Designing a minibinder against ribosomal protein uS8

How can a binder cover a surface where oily and aromatic side chains lie among charged ones? Burying hydrocarbon is generally favorable, but a polar group taken out of water needs a new partner. That is the problem posed by a patch of strands and loops on small ribosomal subunit protein uS8 from Halothermothrix orenii. All structures and outcomes here are computed, and none has been measured.

The target sequence is: MNITDPIADMLTRIRNANDTNKDVVNIPASNMKISIARILKEEGYIKDYKVIEKKPQNALRIYLKYSKNGEKVISGLKRISKPGLRVYVKKDEVPKVLGGLGIAVLSTSRGILTDKQARQEGIGGEVLCYVW

The 93-residue starting binder is: DEKEFKRRVNLLDVTFDLYKEVLGKLYEKYKDDPAARELMKRFFNTMLELRSKLKEVIEEARKAGAMRRVREGERRLREFEREIRRFRRLLRQ

The two are predicted to dock like this:
Amino acid sequence: MNITDPIADMLTRIRNANDTNKDVVNIPASNMKISIARILKEEGYIKDYKVIEKKPQNALRIYLKYSKNGEKVISGLKRISKPGLRVYVKKDEVPKVLGGLGIAVLSTSRGILTDKQARQEGIGGEVLCYVW
Amino acid sequence: DEKEFKRRVNLLDVTFDLYKEVLGKLYEKYKDDPAARELMKRFFNTMLELRSKLKEVIEEARKAGAMRRVREGERRLREFEREIRRFRRLLRQ
């Protein structure tokens, strides 16, 4: 598989695993993907994540979360900023996703943040994805 | 300038597409649920706000004499208007 957008690949793997009711999805690890997983855990979208030491590349293991009636906690994932079509926002343009029912994940000078965190810090950044 | 225009239009476009997608799925699955219809109306109003912001970007480009950017923005605006008309009709039912 030719991976030209590793973040989009991560989001697709999570979506596919959720749609088939998997408990776990393994993704090739990177610092960016690990930071996104941290946000997903902190915001309650996944149960947990772990970095599994493997050669030639570590694996990011994501433990998926489902509601009491078996529905996916992650309703949707959308890649926003892509190679060749980057999406940046200034501090006063940080989007509020679905009136606050979802989040935006941003790459900022302070690291990987949610839209709420970026607004609190008064900074903008690159909008990596929306999660809802 | 040209980069700022593209940045603003792109942000509006991807955000509008999100609301379009979610509103469409809500309608498909929950069109008869009163609570869901209220949420759909809130999302539809956000689509209207995004249209208004796109109009502002176009007006700024027009004042700057940047007619190529105006034409690009107006093409995007026609797409917004088409989707807004579609959902206005669906939500009226």

Each step changes the running best, initially this starting binder, whose first two helices face the target.

What does L18I do in the first helix? It is predicted to be harmful, with some doubt, and is dropped. Isoleucine touches target L98, Y130 and W132 just as leucine does, so these contacts do not explain the result. Elsewhere, binder E4 loses its salt bridge to target K90.

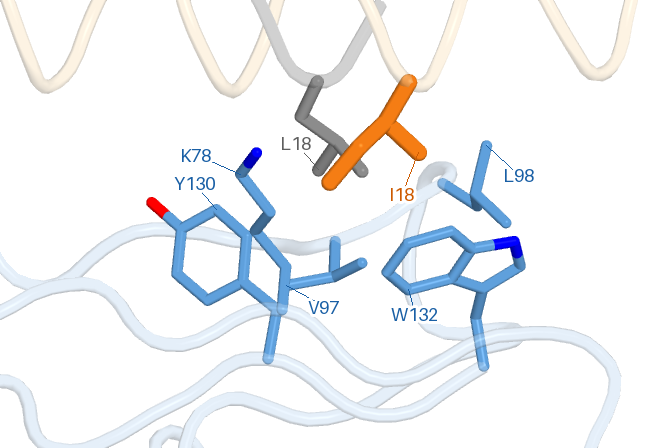
L18I, with the old side chain gray, the new one orange, and target K78, V97, L98, Y130 and W132 blue. Only one of the repeated predictions is pictured each time, with dashes for its possible hydrogen bonds; the text follows the consensus of the predictions, so the two can differ.

How does Y19W fare next door? This variant is predicted to bind far worse and is discarded. Tyrosine rests against target L98 and hydrogen-bonds to its backbone, whereas with tryptophan the binder cannot be placed reliably. The larger ring may not fit where tyrosine does.

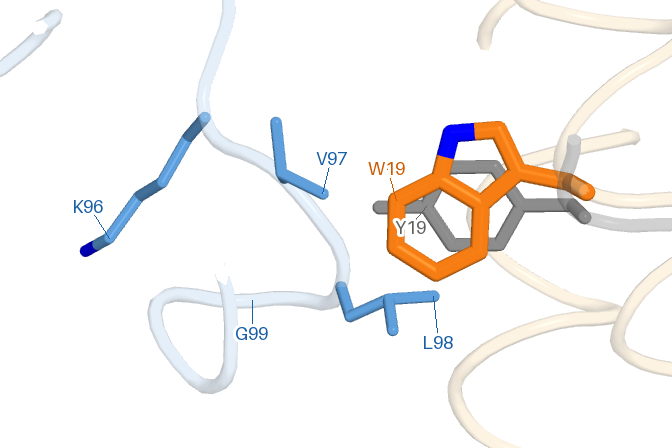
Y19W beside target K96, V97, L98 and G99.

What follows from reversing a first-helix charge with D17K? The change is predicted to be harmless but brings no gain, so aspartate stays. Its salt bridge to target K78 disappears, and lysine finds no lasting partner, suggesting that this bridge is dispensable.

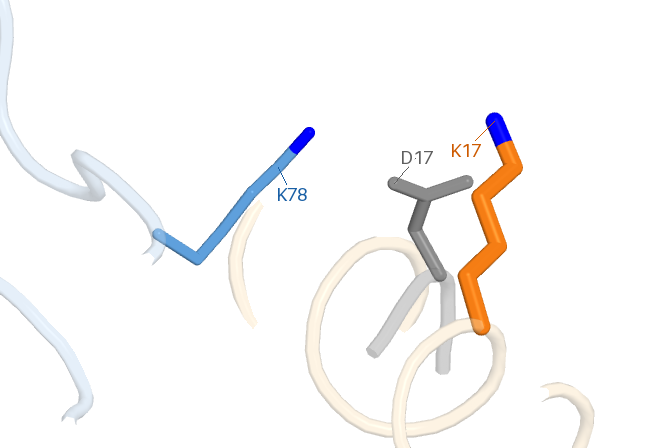
D17K beside target K78.

Does E4D, early in the same helix, matter? By the model, binding is about as likely as before, and glutamate remains. The shorter aspartate gives up a salt bridge to target K90 but also escapes the like charge of target E93, effects that may cancel.

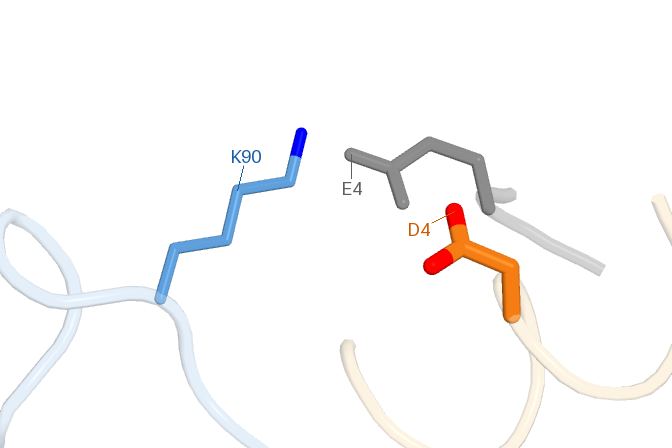
E4D with target K90.

What happens with L18W? The design is probably less likely to bind, by the model, and is set aside. Tryptophan adds target K78 and V97 to leucine's partners, but binder V22 loses touch with target L98 and W132, and binder D17 loses its bridge. The bulky ring may displace its neighbors.

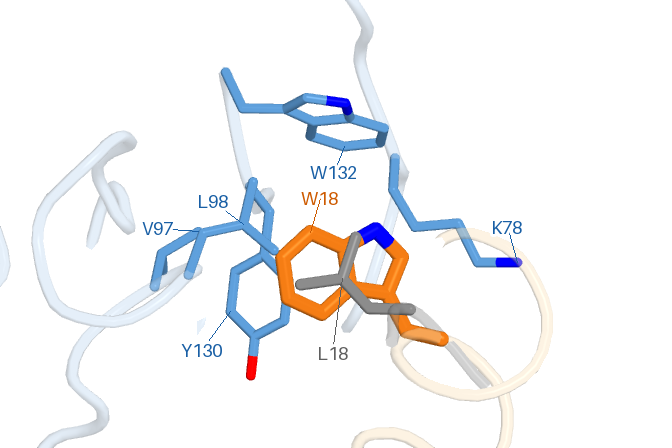
L18W among target K78, V97, L98, Y130 and W132.

How does the first helix take L11F? Predicted binding is essentially unchanged, so leucine is retained. Phenylalanine extends the contact with target V89 to V87 and P95, but binder E4 and E21 lose their salt bridges, perhaps offsetting the added packing.

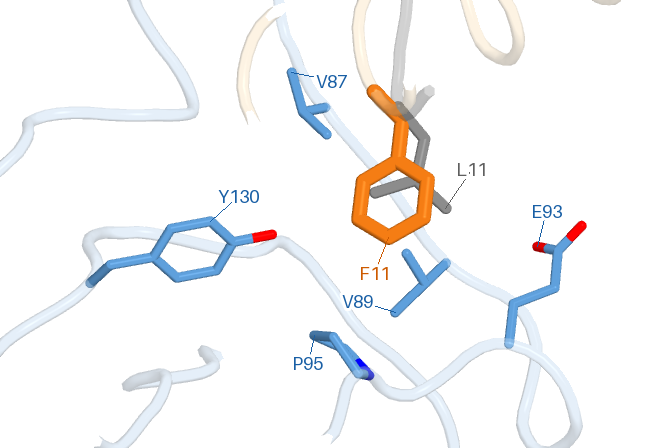
L11F near target V87, V89, E93, P95 and Y130.

What about F43Y, in the second helix? It is predicted to be neither helpful nor harmful and is not adopted. Either ring lies against target L98, so the extra hydroxyl appears to be tolerated.

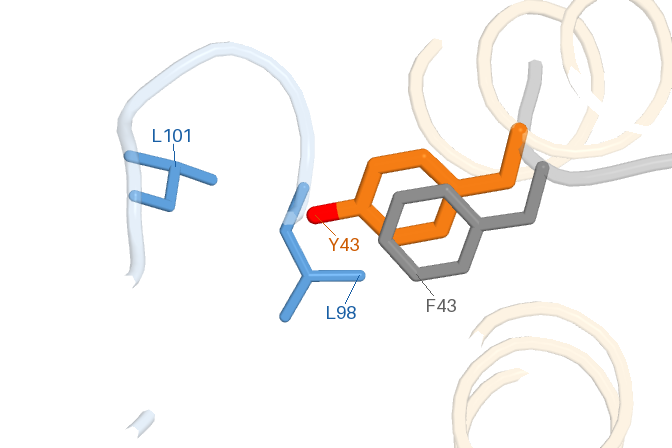
F43Y with target L98 and L101.

What does V14F do in the first helix? The variant is predicted to bind about equally well, leaving the running best as it is. Valine touches target I80, and phenylalanine reaches K78 too, while binder E4 and R7 lose their contacts with target K90.

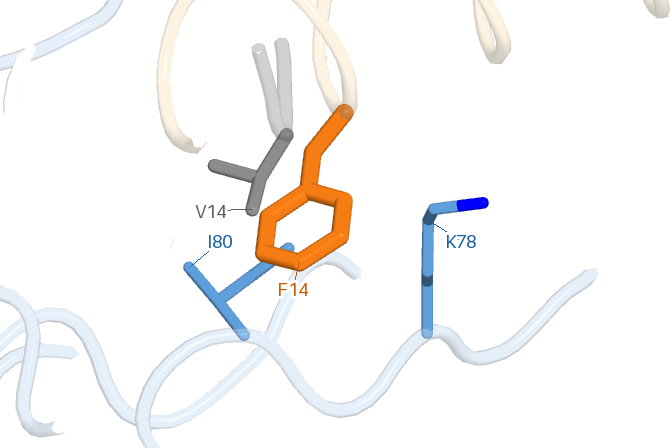
V14F beside target K78 and I80.

And V14S at the same position? This change is predicted to improve binding and gives a new running best. Where valine leans on target I80, serine only grazes I80 and K78. A small polar group may suit the neighborhood of that lysine, though the contacts do not explain the gain.

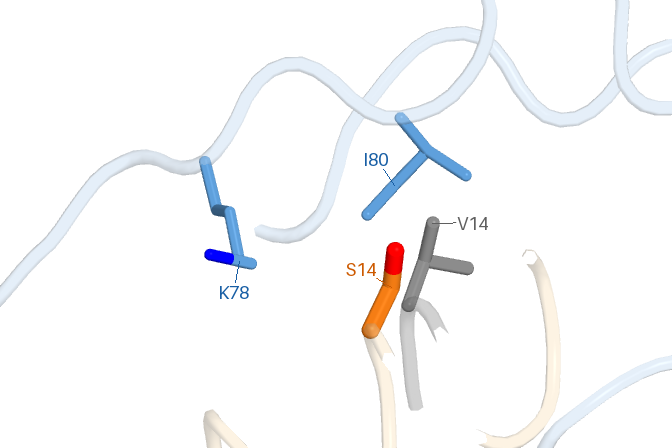
V14S beside target K78 and I80.

With serine in place, what does L18V do? It is predicted to boost binding and is carried forward. Valine keeps target L98 and W132 but lets go of Y130, while binder S14 settles against target K78. The smaller side chain may let the helix sit differently.

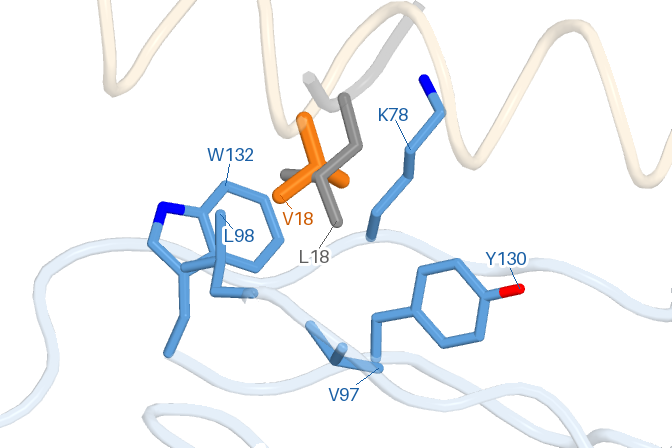
L18V among target K78, V97, L98, Y130 and W132.

How does V18M compare? By the model it makes little difference, so valine stays. Flexible methionine reaches target V97 and Y130 as well as L98 and W132, but binder Y19 loses a hydrogen bond to the backbone of target G99, possibly an even trade.

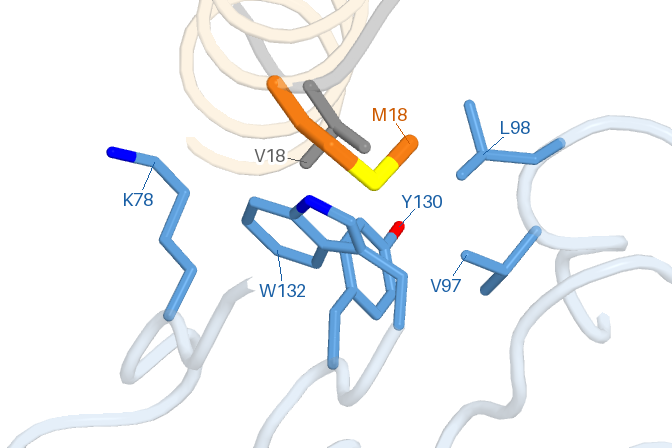
V18M with target K78, V97, L98, Y130 and W132.

What comes of V18F? The design is predicted to bind slightly better and becomes the running best. Phenylalanine adds target K78, V97 and Y130 to valine's partners, and its flat, nonpolar ring plausibly suits this partly aromatic patch. Binder E4 regains its bridge to target K90, although some contacts elsewhere are lost.

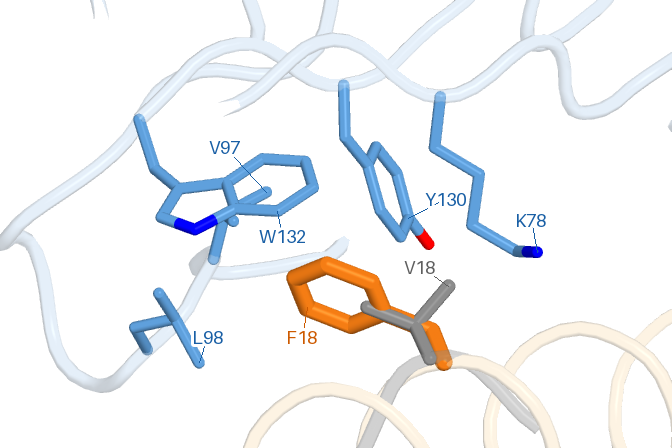
V18F near target K78, V97, L98, Y130 and W132, with the old binder laid onto the new pose.

What if the next change is F18R? It is predicted to impair binding severely and is rejected. The ring's broad contact gives way to a complex with no dependable arrangement. Burying arginine's charge against hydrophobic residues, close to positive target K78, is probably costly.

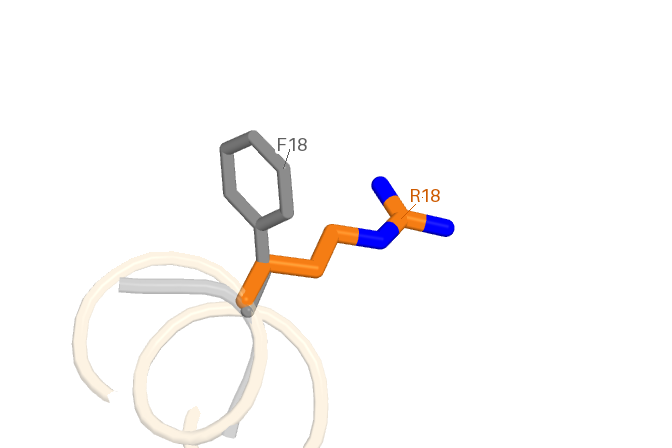
F18R, with the old binder laid onto the new pose and no target residue near enough to draw.

What do L12A+D33S do together? The pair is predicted to be slightly helpful, and both are kept. Neither binder position 12, in the first helix, nor 33, in a loop, touches the target consistently before or after. Contacts offer no explanation, and neither change can be credited alone.

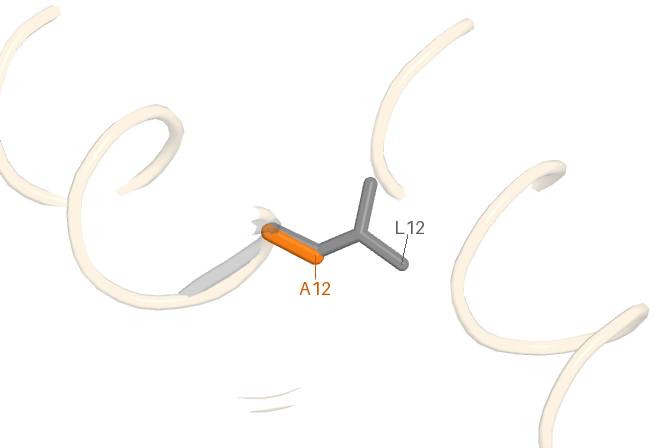
L12A, with no target residue near enough to draw.

How does F18V fare in this background? It is predicted to diminish binding, so phenylalanine stays. Valine holds target L98 and W132 but gives up K78, V97 and Y130. This agrees with the earlier step comparing these two side chains.

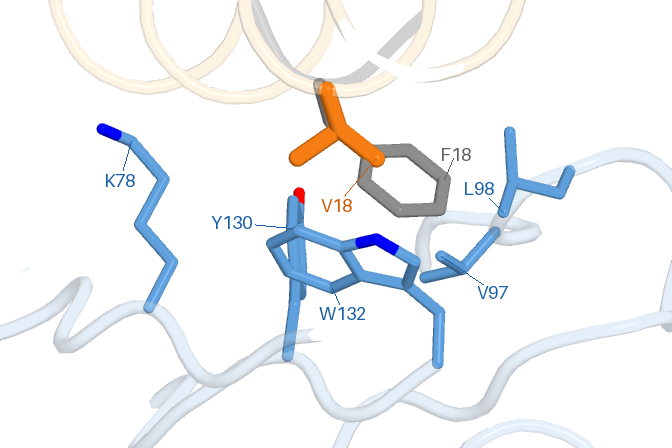
F18V near target K78, V97, L98, Y130 and W132, with the old binder laid onto the new pose.

What does adding a hydroxyl through F18Y do? The design is far less likely to bind, by the model, and is dropped. Tyrosine keeps target K78, Y130 and W132 but loses V97 and L98, and binder Y19 loses both its packing and its hydrogen bond with target L98. The hydroxyl may resist burial, shifting the ring and its neighbors.

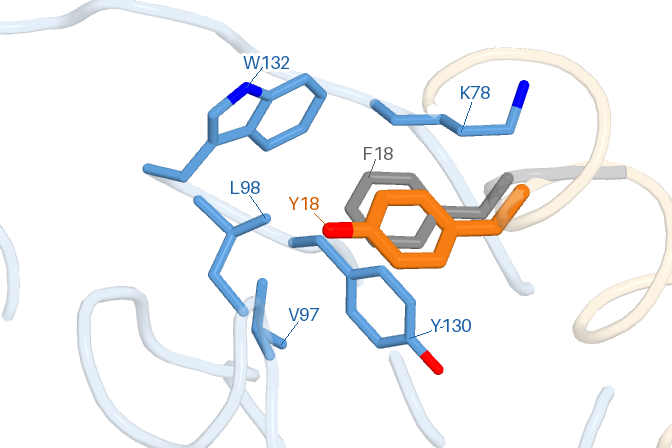
F18Y among target K78, V97, L98, Y130 and W132.

What results from N10D+F43E, one change in each contacting helix? Together they are predicted to be very harmful, and neither is kept. Binder N10 hydrogen-bonds to the backbone of target R86, whereas aspartate only brushes L85, R86 and V87. Glutamate scarcely reaches target L98, where phenylalanine rests. Losing either the hydrogen bond or the nonpolar cover could be responsible, and this step cannot separate them.

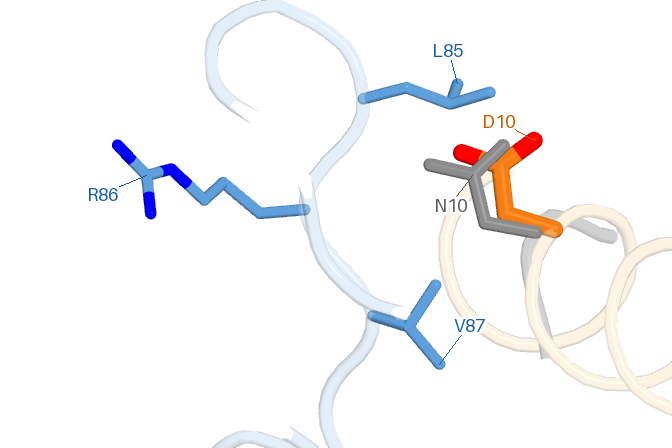
N10D beside target L85, R86 and V87.

The overall best design carries L12A+V14S+L18F+D33S. It is predicted to bind far better than the starting binder, and its interface is modelled with confidence.

Its sequence is: DEKEFKRRVNLADSTFDFYKEVLGKLYEKYKDSPAARELMKRFFNTMLELRSKLKEVIEEARKAGAMRRVREGERRLREFEREIRRFRRLLRQ

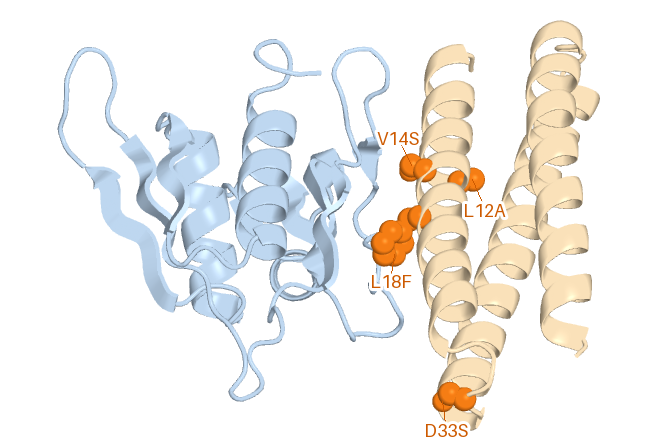
The final complex, with the target pale blue, the binder pale orange, and side chains that differ from the start as orange spheres.

The predictions favor a binder that covers the hydrophobic patch around target L98 and W132. Binder F18 spans it, Y19 hydrogen-bonds to the backbone of target L98, and V22 adds nonpolar packing. From the second helix, binder L39 meets target L101, while position 43 covers target L98 about equally well with phenylalanine or tyrosine. At binder position 14, small polar serine is favored over valine, and a large ring adds nothing.

Around this core, binder D17 and E21 pair with target K78, E4 with target K90, and R7 with target E93, while binder N10 bonds to the backbone of target R86. The bridges from binder positions 4 and 17 each appear dispensable.

The predictions argue most strongly against arginine or tyrosine at binder position 18, tryptophan at 19, and acids at 10 and 43 together. Isoleucine and tryptophan at 18 are probably unfavorable too, though both are tried only alongside binder V14. What this target appears to want is a nonpolar side chain at 18 that fits without disturbing its neighbors, since extra contacts alone do not ensure better predicted binding.